The target is a DUF86 domain-containing protein from Flavobacterium. Its site is a mostly helical surface where acidic side chains lie beside polar and hydrophobic ones, and the binder is a nanobody.

Target: MAKSFAHCKAIGVKENYDFAETEAYDALIIKLTRNSDVFFQQIVKGYFKLKGEDHLFFIDRLNLLEKIGVIDSADALMELKSFRNQAVHEYSAVAFQELYEEAVQLTPFFQKTVSDFTNYLKREGAL

Starting binder: EVQLVESGGGQVETGGSLRLSCQASGSISSFNYMAWFRQRPGKEREFVATILRASNFTTYGSSVKGRFTISRDNAKSTVYLQMNSLKPEDTAVYYCYAFRRGSKSWGQGTQVTVSS

Co-folded model of the target and the binder:
């Protein structure tokens, strides 16, 4: 994901993209979607299962992690989930190009969130 | 549609500071992010800084990192760019930008001129 992000950051936000630029952004969106799914469905969910709390709804899990200071923002992660949901259902060319802008903006936030949560898990001995 | 109006531009000597403001005509809390871009003479518009809506997470262009700080005040519907240690290369028109899926808004720009 980091290499795809650096590539798309170098391309920047444009009105029109050539074929190679489009492929680079599509790869970033696919990787961001996959990595966010792994984070939410395996890492976060797995943590709450280990704590005996696997009955919590998704938003309640994120709110708890924010409350105890292990992630910066539950609302920002809900925006990332909304991005992921739109990315898998969107086929309009205009709306899909807006996902390019959003992907570039969300990637560094997501990377920091994963890093912060991973460091928390190491500190708690759960990794 | 939200309108964005920049202010605080002007002329300043090298090493000086300026604070740009971007006043929105409506709530900025619904946008996914707010950003500053700039267009230097003879150059394409380039990214300067962004701030995410929900987390206040910020990102900077490499040429301004460490010198510029983006911030916002949701109650005042305002985004700021604090520019320190200004260089002649920072001379540009600075544009405020707001992004939400289906709605993009650009300000009309404010001129910043950094003299030797």
């Amino acid at each position: 994901m980091a290499k795809s992000f650096a590539h798309c950051k170098a391309i920047g936000v444009k009105e029109n993209y050539d074929f190679a630029e489009t492929e680079a952004y599509d790869a970033l969106i696919i990787k961001l979607t996959r990595n966010s799914d792994v984070f939410f469905q395996q890492i976060v969910k797995g943590y709450f299962k280990l704590k005996g709390e696997d009955h919590l709804f998704f938003i309640d899990r994120l709110n708890l992690l924010e409350k105890i200071g292990v992630i910066d923002s539950a609302d920002a992660l809900m925006e990332l989930k909304s991005f992921r949901n739109q990315a898998v259902h969107e086929y309009s060319a205009v709306a899909f190009q807006e996902l390019y802008e959003e992907a570039v903006q969300l990637t560094p936030f997501f990377q920091k969130t994963v890093s912060d949560f991973t460091n928390y898990l190491k500190r708690e001995g759960a990794l | 549609e939200v309108q964005l109006v920049e202010s605080g531009g002007g002329q300043v000597e090298t090493g000086g500071s300026l604070r740009l403001s971007c006043q929105a005509s409506g709530s900025i809390s619904s946008f996914n992010y707010m950003a500053w871009f700039r267009q230097r003479p003879g150059k394409e518009r380039e990214f300067v800084a962004t701030i995410l809506r929900a987390s206040n997470f910020t990102t900077y262009g490499s040429s301004v990192k460490g010198r510029f700080t983006i911030s916002r005040d949701n109650a005042k519907s305002t985004v700021y760019l604090q520019m320190n240690s200004l260089k002649p290369e920072d001379t540009a028109v600075y544009y405020c930008y707001a992004f939400r899926r289906g709605s993009k808004s650009w300000g009309q720009g404010t001129q910043v001129t950094v003299s030797s």

Every structure and outcome here is computed rather than measured. Numbering is sequential along each chain, not by an antibody scheme, and residues are the binder's unless marked as the target's.

Problem: Is the F57→W, Y97→E, K104→Y variant predicted to bind more strongly or weakly than the start?

Solution: Far more weakly. In CDR2, F57 rests against target P108, F109 and K112. In CDR3, Y97 hydrogen-bonds to target E101, which also forms a salt bridge with K104. The variant has no reliable pose, but replacing both partners of that glutamate, one with a like charge, plausibly hurts.

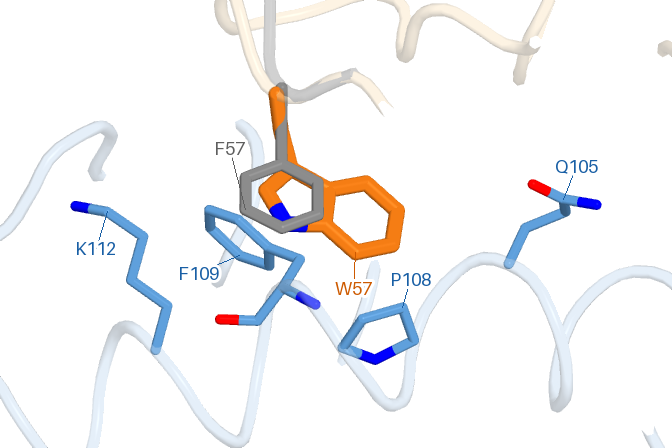
F57→W overlaid on the earlier pose near target P108, F109 and K112, with the old side chain gray, the new orange and target residues blue. Dashes in these pictures mark polar contacts in a single prediction; the text counts only contacts that most of the models share.

Problem: Do T59→S, R101→W and G102→F reduce predicted affinity?

Solution: Yes, greatly. T59 in CDR2 only grazes target P108. In CDR3, however, R101 hydrogen-bonds to target S82 and pairs with target E102, while the G102 backbone bonds to target E98. The variant cannot be placed confidently; lost charge and added bulk may both matter.

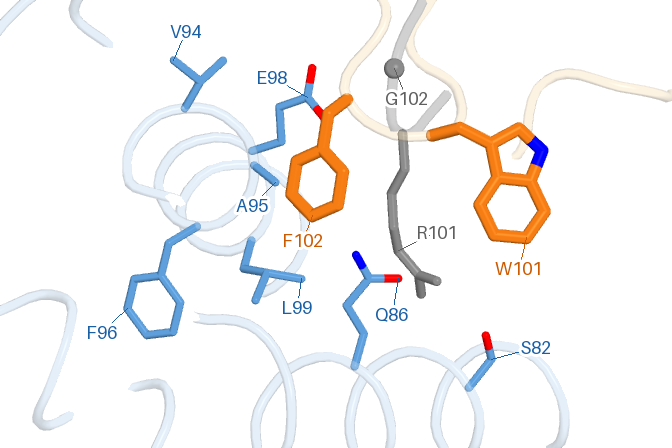
R101→W and G102→F overlaid on the earlier pose near target S82, Q86 and E98.

Problem: What do S55→D and G102→Y do to predicted affinity?

Solution: They lower it sharply, leaving the new contacts uncertain. S55 in CDR2 lies against target F109, an unpromising neighbor for a carboxylate. Tyrosine might also disturb the backbone bond from G102 to target E98.

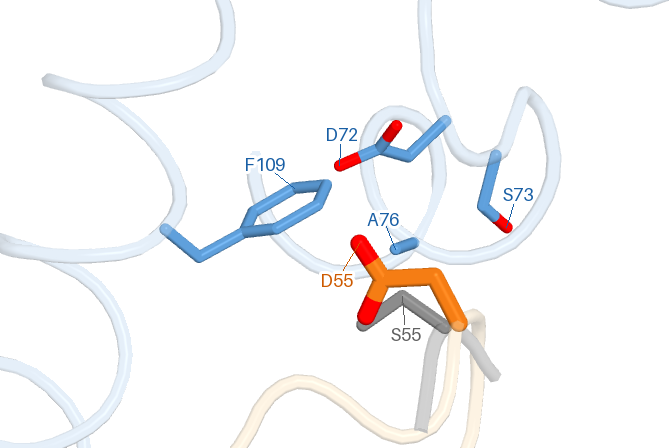
S55→D overlaid on the earlier pose near target D72, S73 and F109.

Problem: What is the verdict on N32→K with Y33→F: tighter, looser or the same predicted binding?

Solution: Tighter, and this variant becomes the running best. In CDR1, N32 only brushes target E79 and E102, whereas the longer, positive K32 makes a salt bridge with target E79. F33 gives up a hydrogen bond to target E101 but lies against target E101 and Q105. R101 also gains contact with target Q86. Either substitution could be responsible.

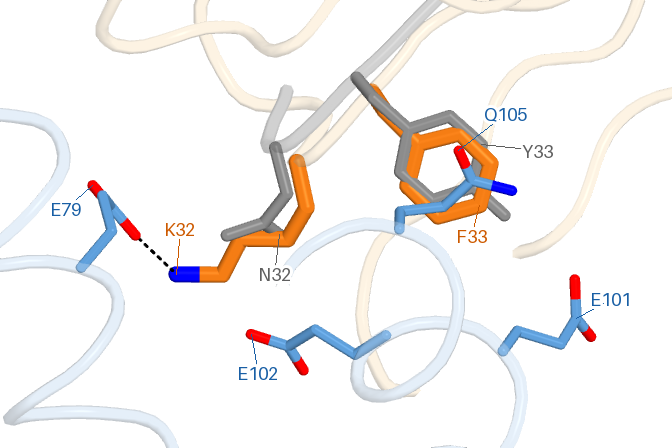
Y33→F and N32→K with target E79, E101, E102 and Q105.

Problem: Are L52→I and F99→W expected to leave the target bound more firmly than the running best does?

Solution: No, less firmly. L52 in CDR2 sits against target Q105 and F109, which isoleucine hardly reaches. In CDR3, the larger ring at 99 shifts from target E98 and E101 to target E101 and E102. K32 also loses its salt bridge, suggesting that the altered shapes unsettle the wider fit.

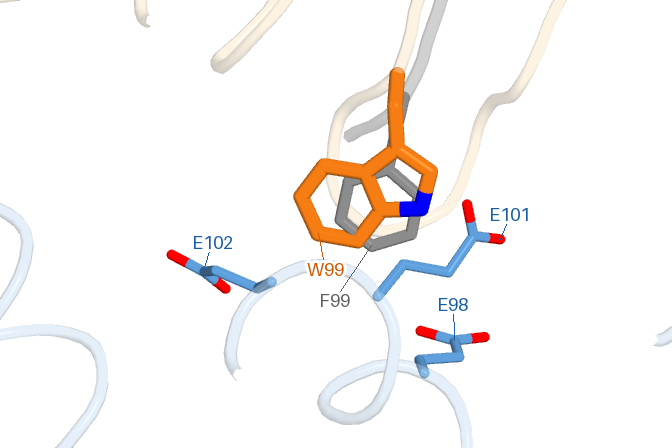
F99→W with target E98, E101 and E102.

Problem: If we swap in F33→Y and T50→Y, does the modelled binder hold on any differently?

Solution: Yes, its predicted hold is far weaker. Y33 regains the hydrogen bond to target E101. T50 in CDR2 hydrogen-bonds to target Q105, and Y50 bonds to that residue's backbone. Meanwhile K32 switches from target E79 to target E102. The extra bulk may shift the interface unfavorably despite these bonds.

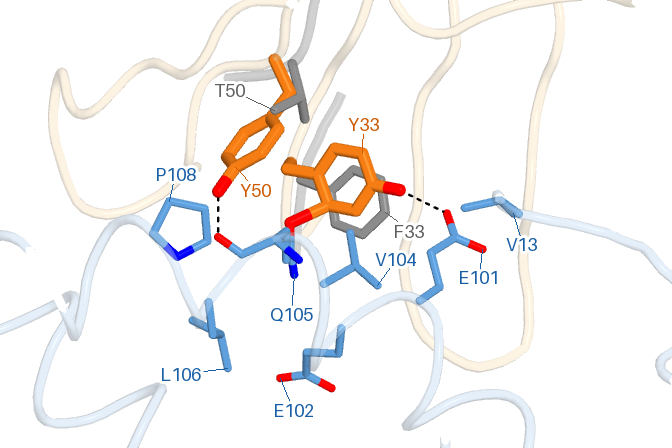
F33→Y and T50→Y with target E101, E102 and Q105.

Problem: Is the T59→S, Y97→K variant a stronger or weaker predicted binder than the running best?

Solution: Much weaker, with no dependable pose. T59 has little contact to lose, while Y97 hydrogen-bonds to target E101. Lysine looks like a natural partner for glutamate, but the tyrosine's shape may matter more.

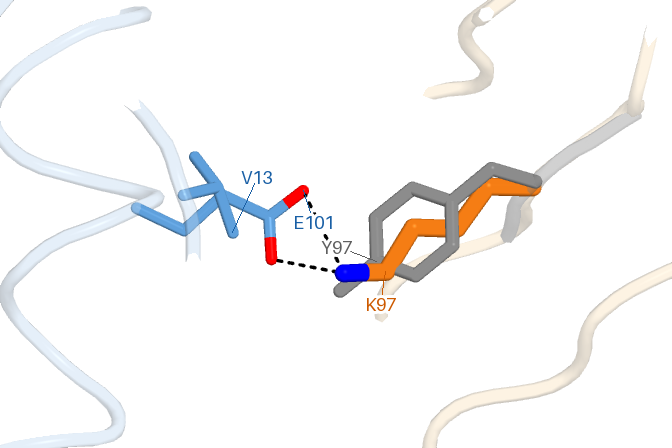
Y97→K with target V13 and E101.

Problem: Do A54→Y and S55→L reduce computed affinity?

Solution: Yes, steeply. In CDR2, A54 nestles against target D75 and A76 and bonds through its backbone to target S73, while S55 skims the surface. No convincing pose emerges, perhaps because this turn lacks room for larger side chains.

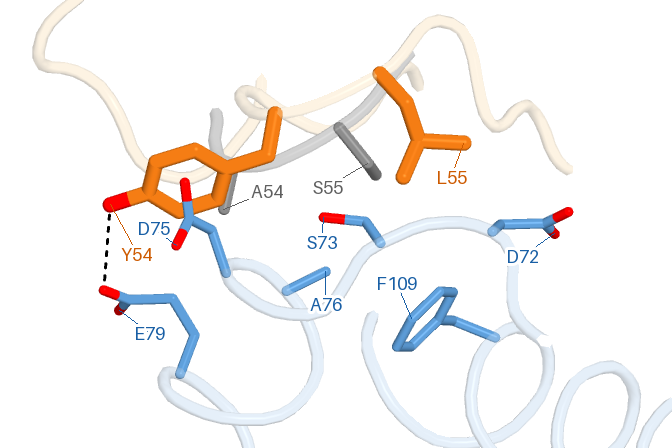
A54→Y and S55→L with target S73, D75, A76 and F109.

Problem: What do F33→L and F99→L do to expected affinity?

Solution: They lower it greatly, and the pose becomes uncertain. F33 covers target E101 and Q105, and F99 covers target E98 and E101. Leucine keeps the hydrophobicity but lacks a flat face, which may be needed at one or both positions.

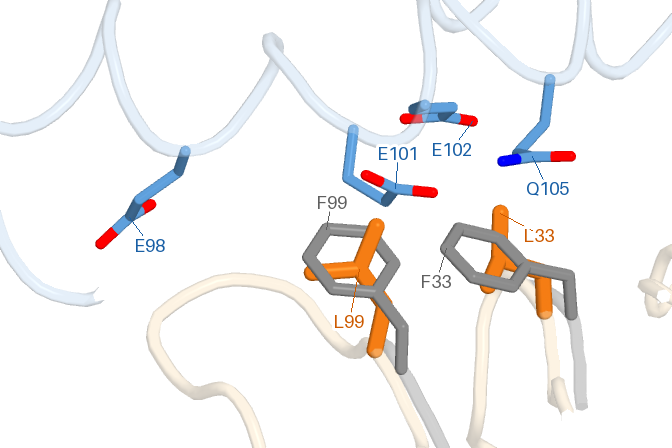
F99→L and F33→L with target E98, E101, E102 and Q105.

Problem: Is predicted binding tighter, looser or the same with S55→G and S103→G?

Solution: Tighter, so both substitutions join the running best. S55 lightly touches target S73, A76 and F109, and G55 only the first. Position 103 in CDR3 grazes target E98 either way. T59 settles against target P108, while L52 loses its packing against target F109. Glycine may let the loops adopt more suitable backbone angles.

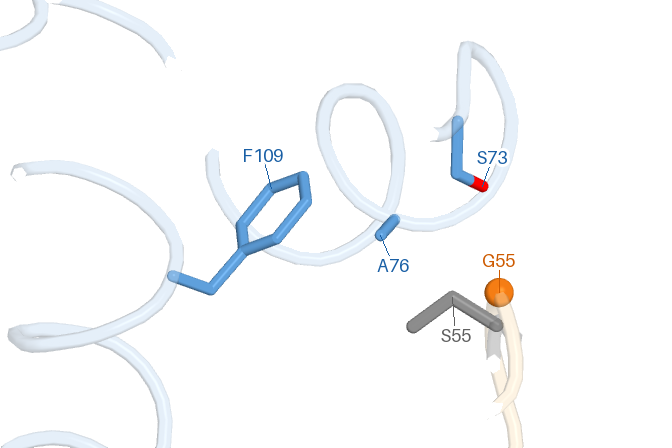
S55→G with target S73, A76 and F109.

Problem: Do F31→Y, R53→E and N56→G leave the target more firmly bound in the prediction?

Solution: Yes, more firmly, and all three are carried forward. Positions 31 in CDR1 and 56 in CDR2 make no lasting target contact before or after. In CDR2, R53 has a salt bridge to target E79, while E53 finds no steady partner. The contacts do not explain this gain.

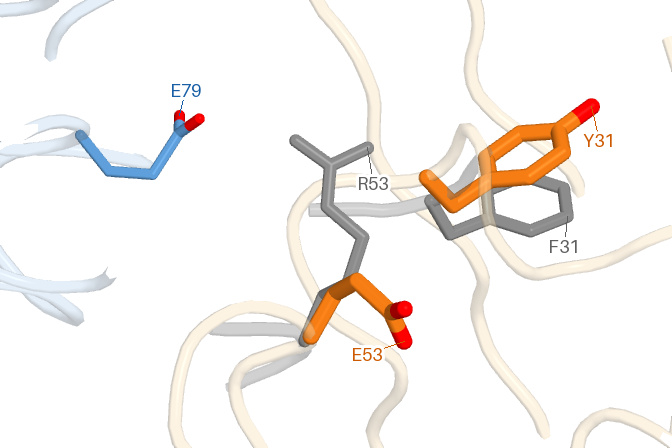
R53→E and F31→Y with target E79.

Problem: If we swap in S29→L and F33→Y, does the predicted hold change?

Solution: Yes, it weakens. Position 29 in CDR1 has no steady target contact in either form. Y33 hydrogen-bonds to target E101 but no longer lies against it. Ring packing may be worth more than that bond, although this step does not separate the substitutions.

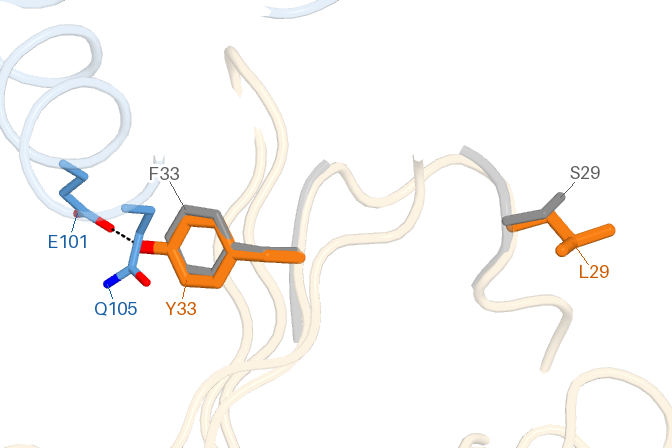
F33→Y and S29→L with target E101 and Q105.

Problem: Is the F33→M, G102→D variant predicted to bind more strongly or weakly than the running best?

Solution: Far more weakly, and it has no trustworthy pose. Methionine removes the ring lying over target E101 and Q105. Aspartate puts negative charge where the G102 backbone meets target E98, which may cause repulsion.

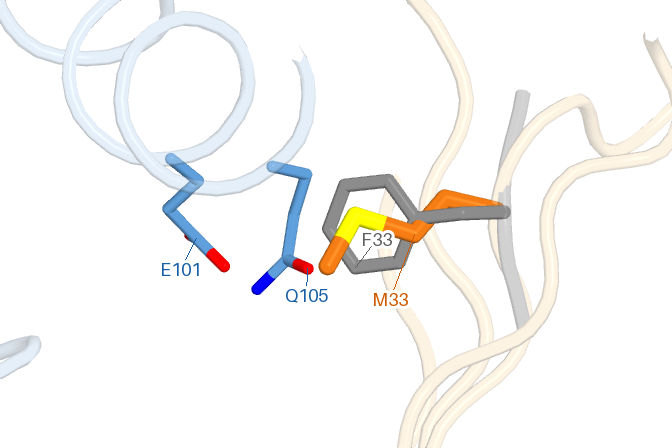
F33→M overlaid on the earlier pose near target E101 and Q105.

Problem: Do T50→Q, R101→G and G102→Q reduce modelled affinity?

Solution: Yes, by a wide margin. T50 hydrogen-bonds to target Q105, R101 touches target Q86 and pairs with target E102, and G102 bonds to target E98. The new contacts are uncertain, but losing arginine's reach and charge while enlarging two small residues could disrupt all of these.

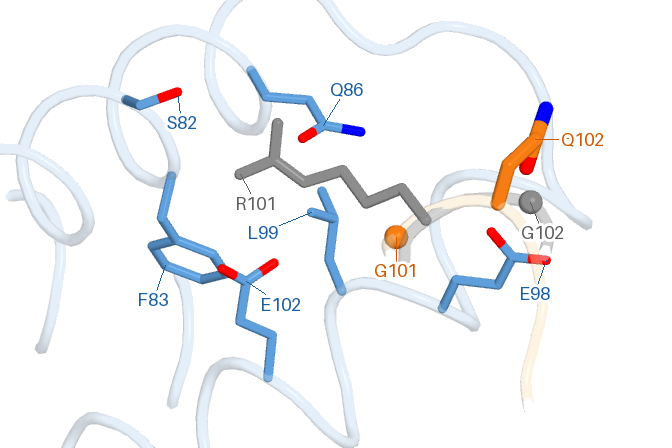
R101→G and G102→Q with target Q86, E98 and E102.

Problem: What do F57→D and F99→Q do to predicted affinity?

Solution: They lower it severely, leaving no clear pose. F57 lies against target P108, F109 and K112, and F99 now against target E101 and E102. Smaller polar side chains probably cannot replace those broad nonpolar surfaces.

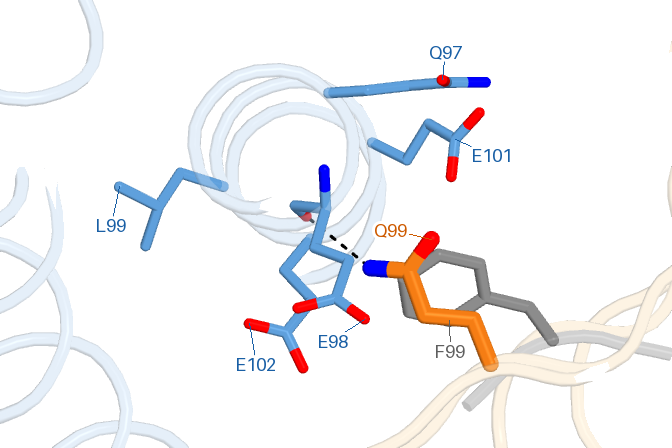
F99→Q with target E98, E101 and E102.

The best design overall carries F31→Y, N32→K, Y33→F, R53→E, S55→G, N56→G and S103→G. It is predicted to bind far better than the start, with moderate confidence in its interface.

Final binder: EVQLVESGGGQVETGGSLRLSCQASGSISSYKFMAWFRQRPGKEREFVATILEAGGFTTYGSSVKGRFTISRDNAKSTVYLQMNSLKPEDTAVYYCYAFRRGGKSWGQGTQVTVSS

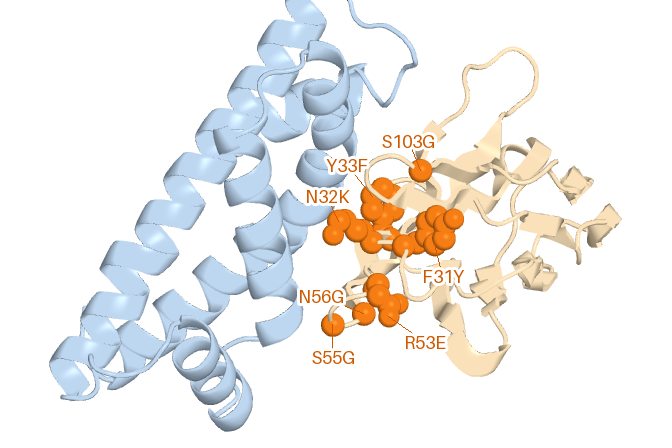
The final complex, with the target pale blue, the binder pale orange and side chains that differ from the start as orange spheres.

Against this target, the predictions favor positive side chains facing the glutamates: K32 at target E79, R101 at target E102 and K104 at target E101. They also favor aromatic packing, with F33 and F99 along the target helix bearing E101, E102 and Q105, and F57 on target P108, F109 and K112, with T59 alongside. Hydrogen bonds join T50 to target Q105, Y97 to target E101 and the G102 backbone to target E98. Small residues appear to suit positions 54, 55, 102 and 103.

Because every step combines substitutions, these individual preferences remain inferences. With that caution, the predictions argue against enlarging T50, A54 or G102, removing the interface rings or R101, and trading the packing of F33 for a tyrosine's hydrogen bond.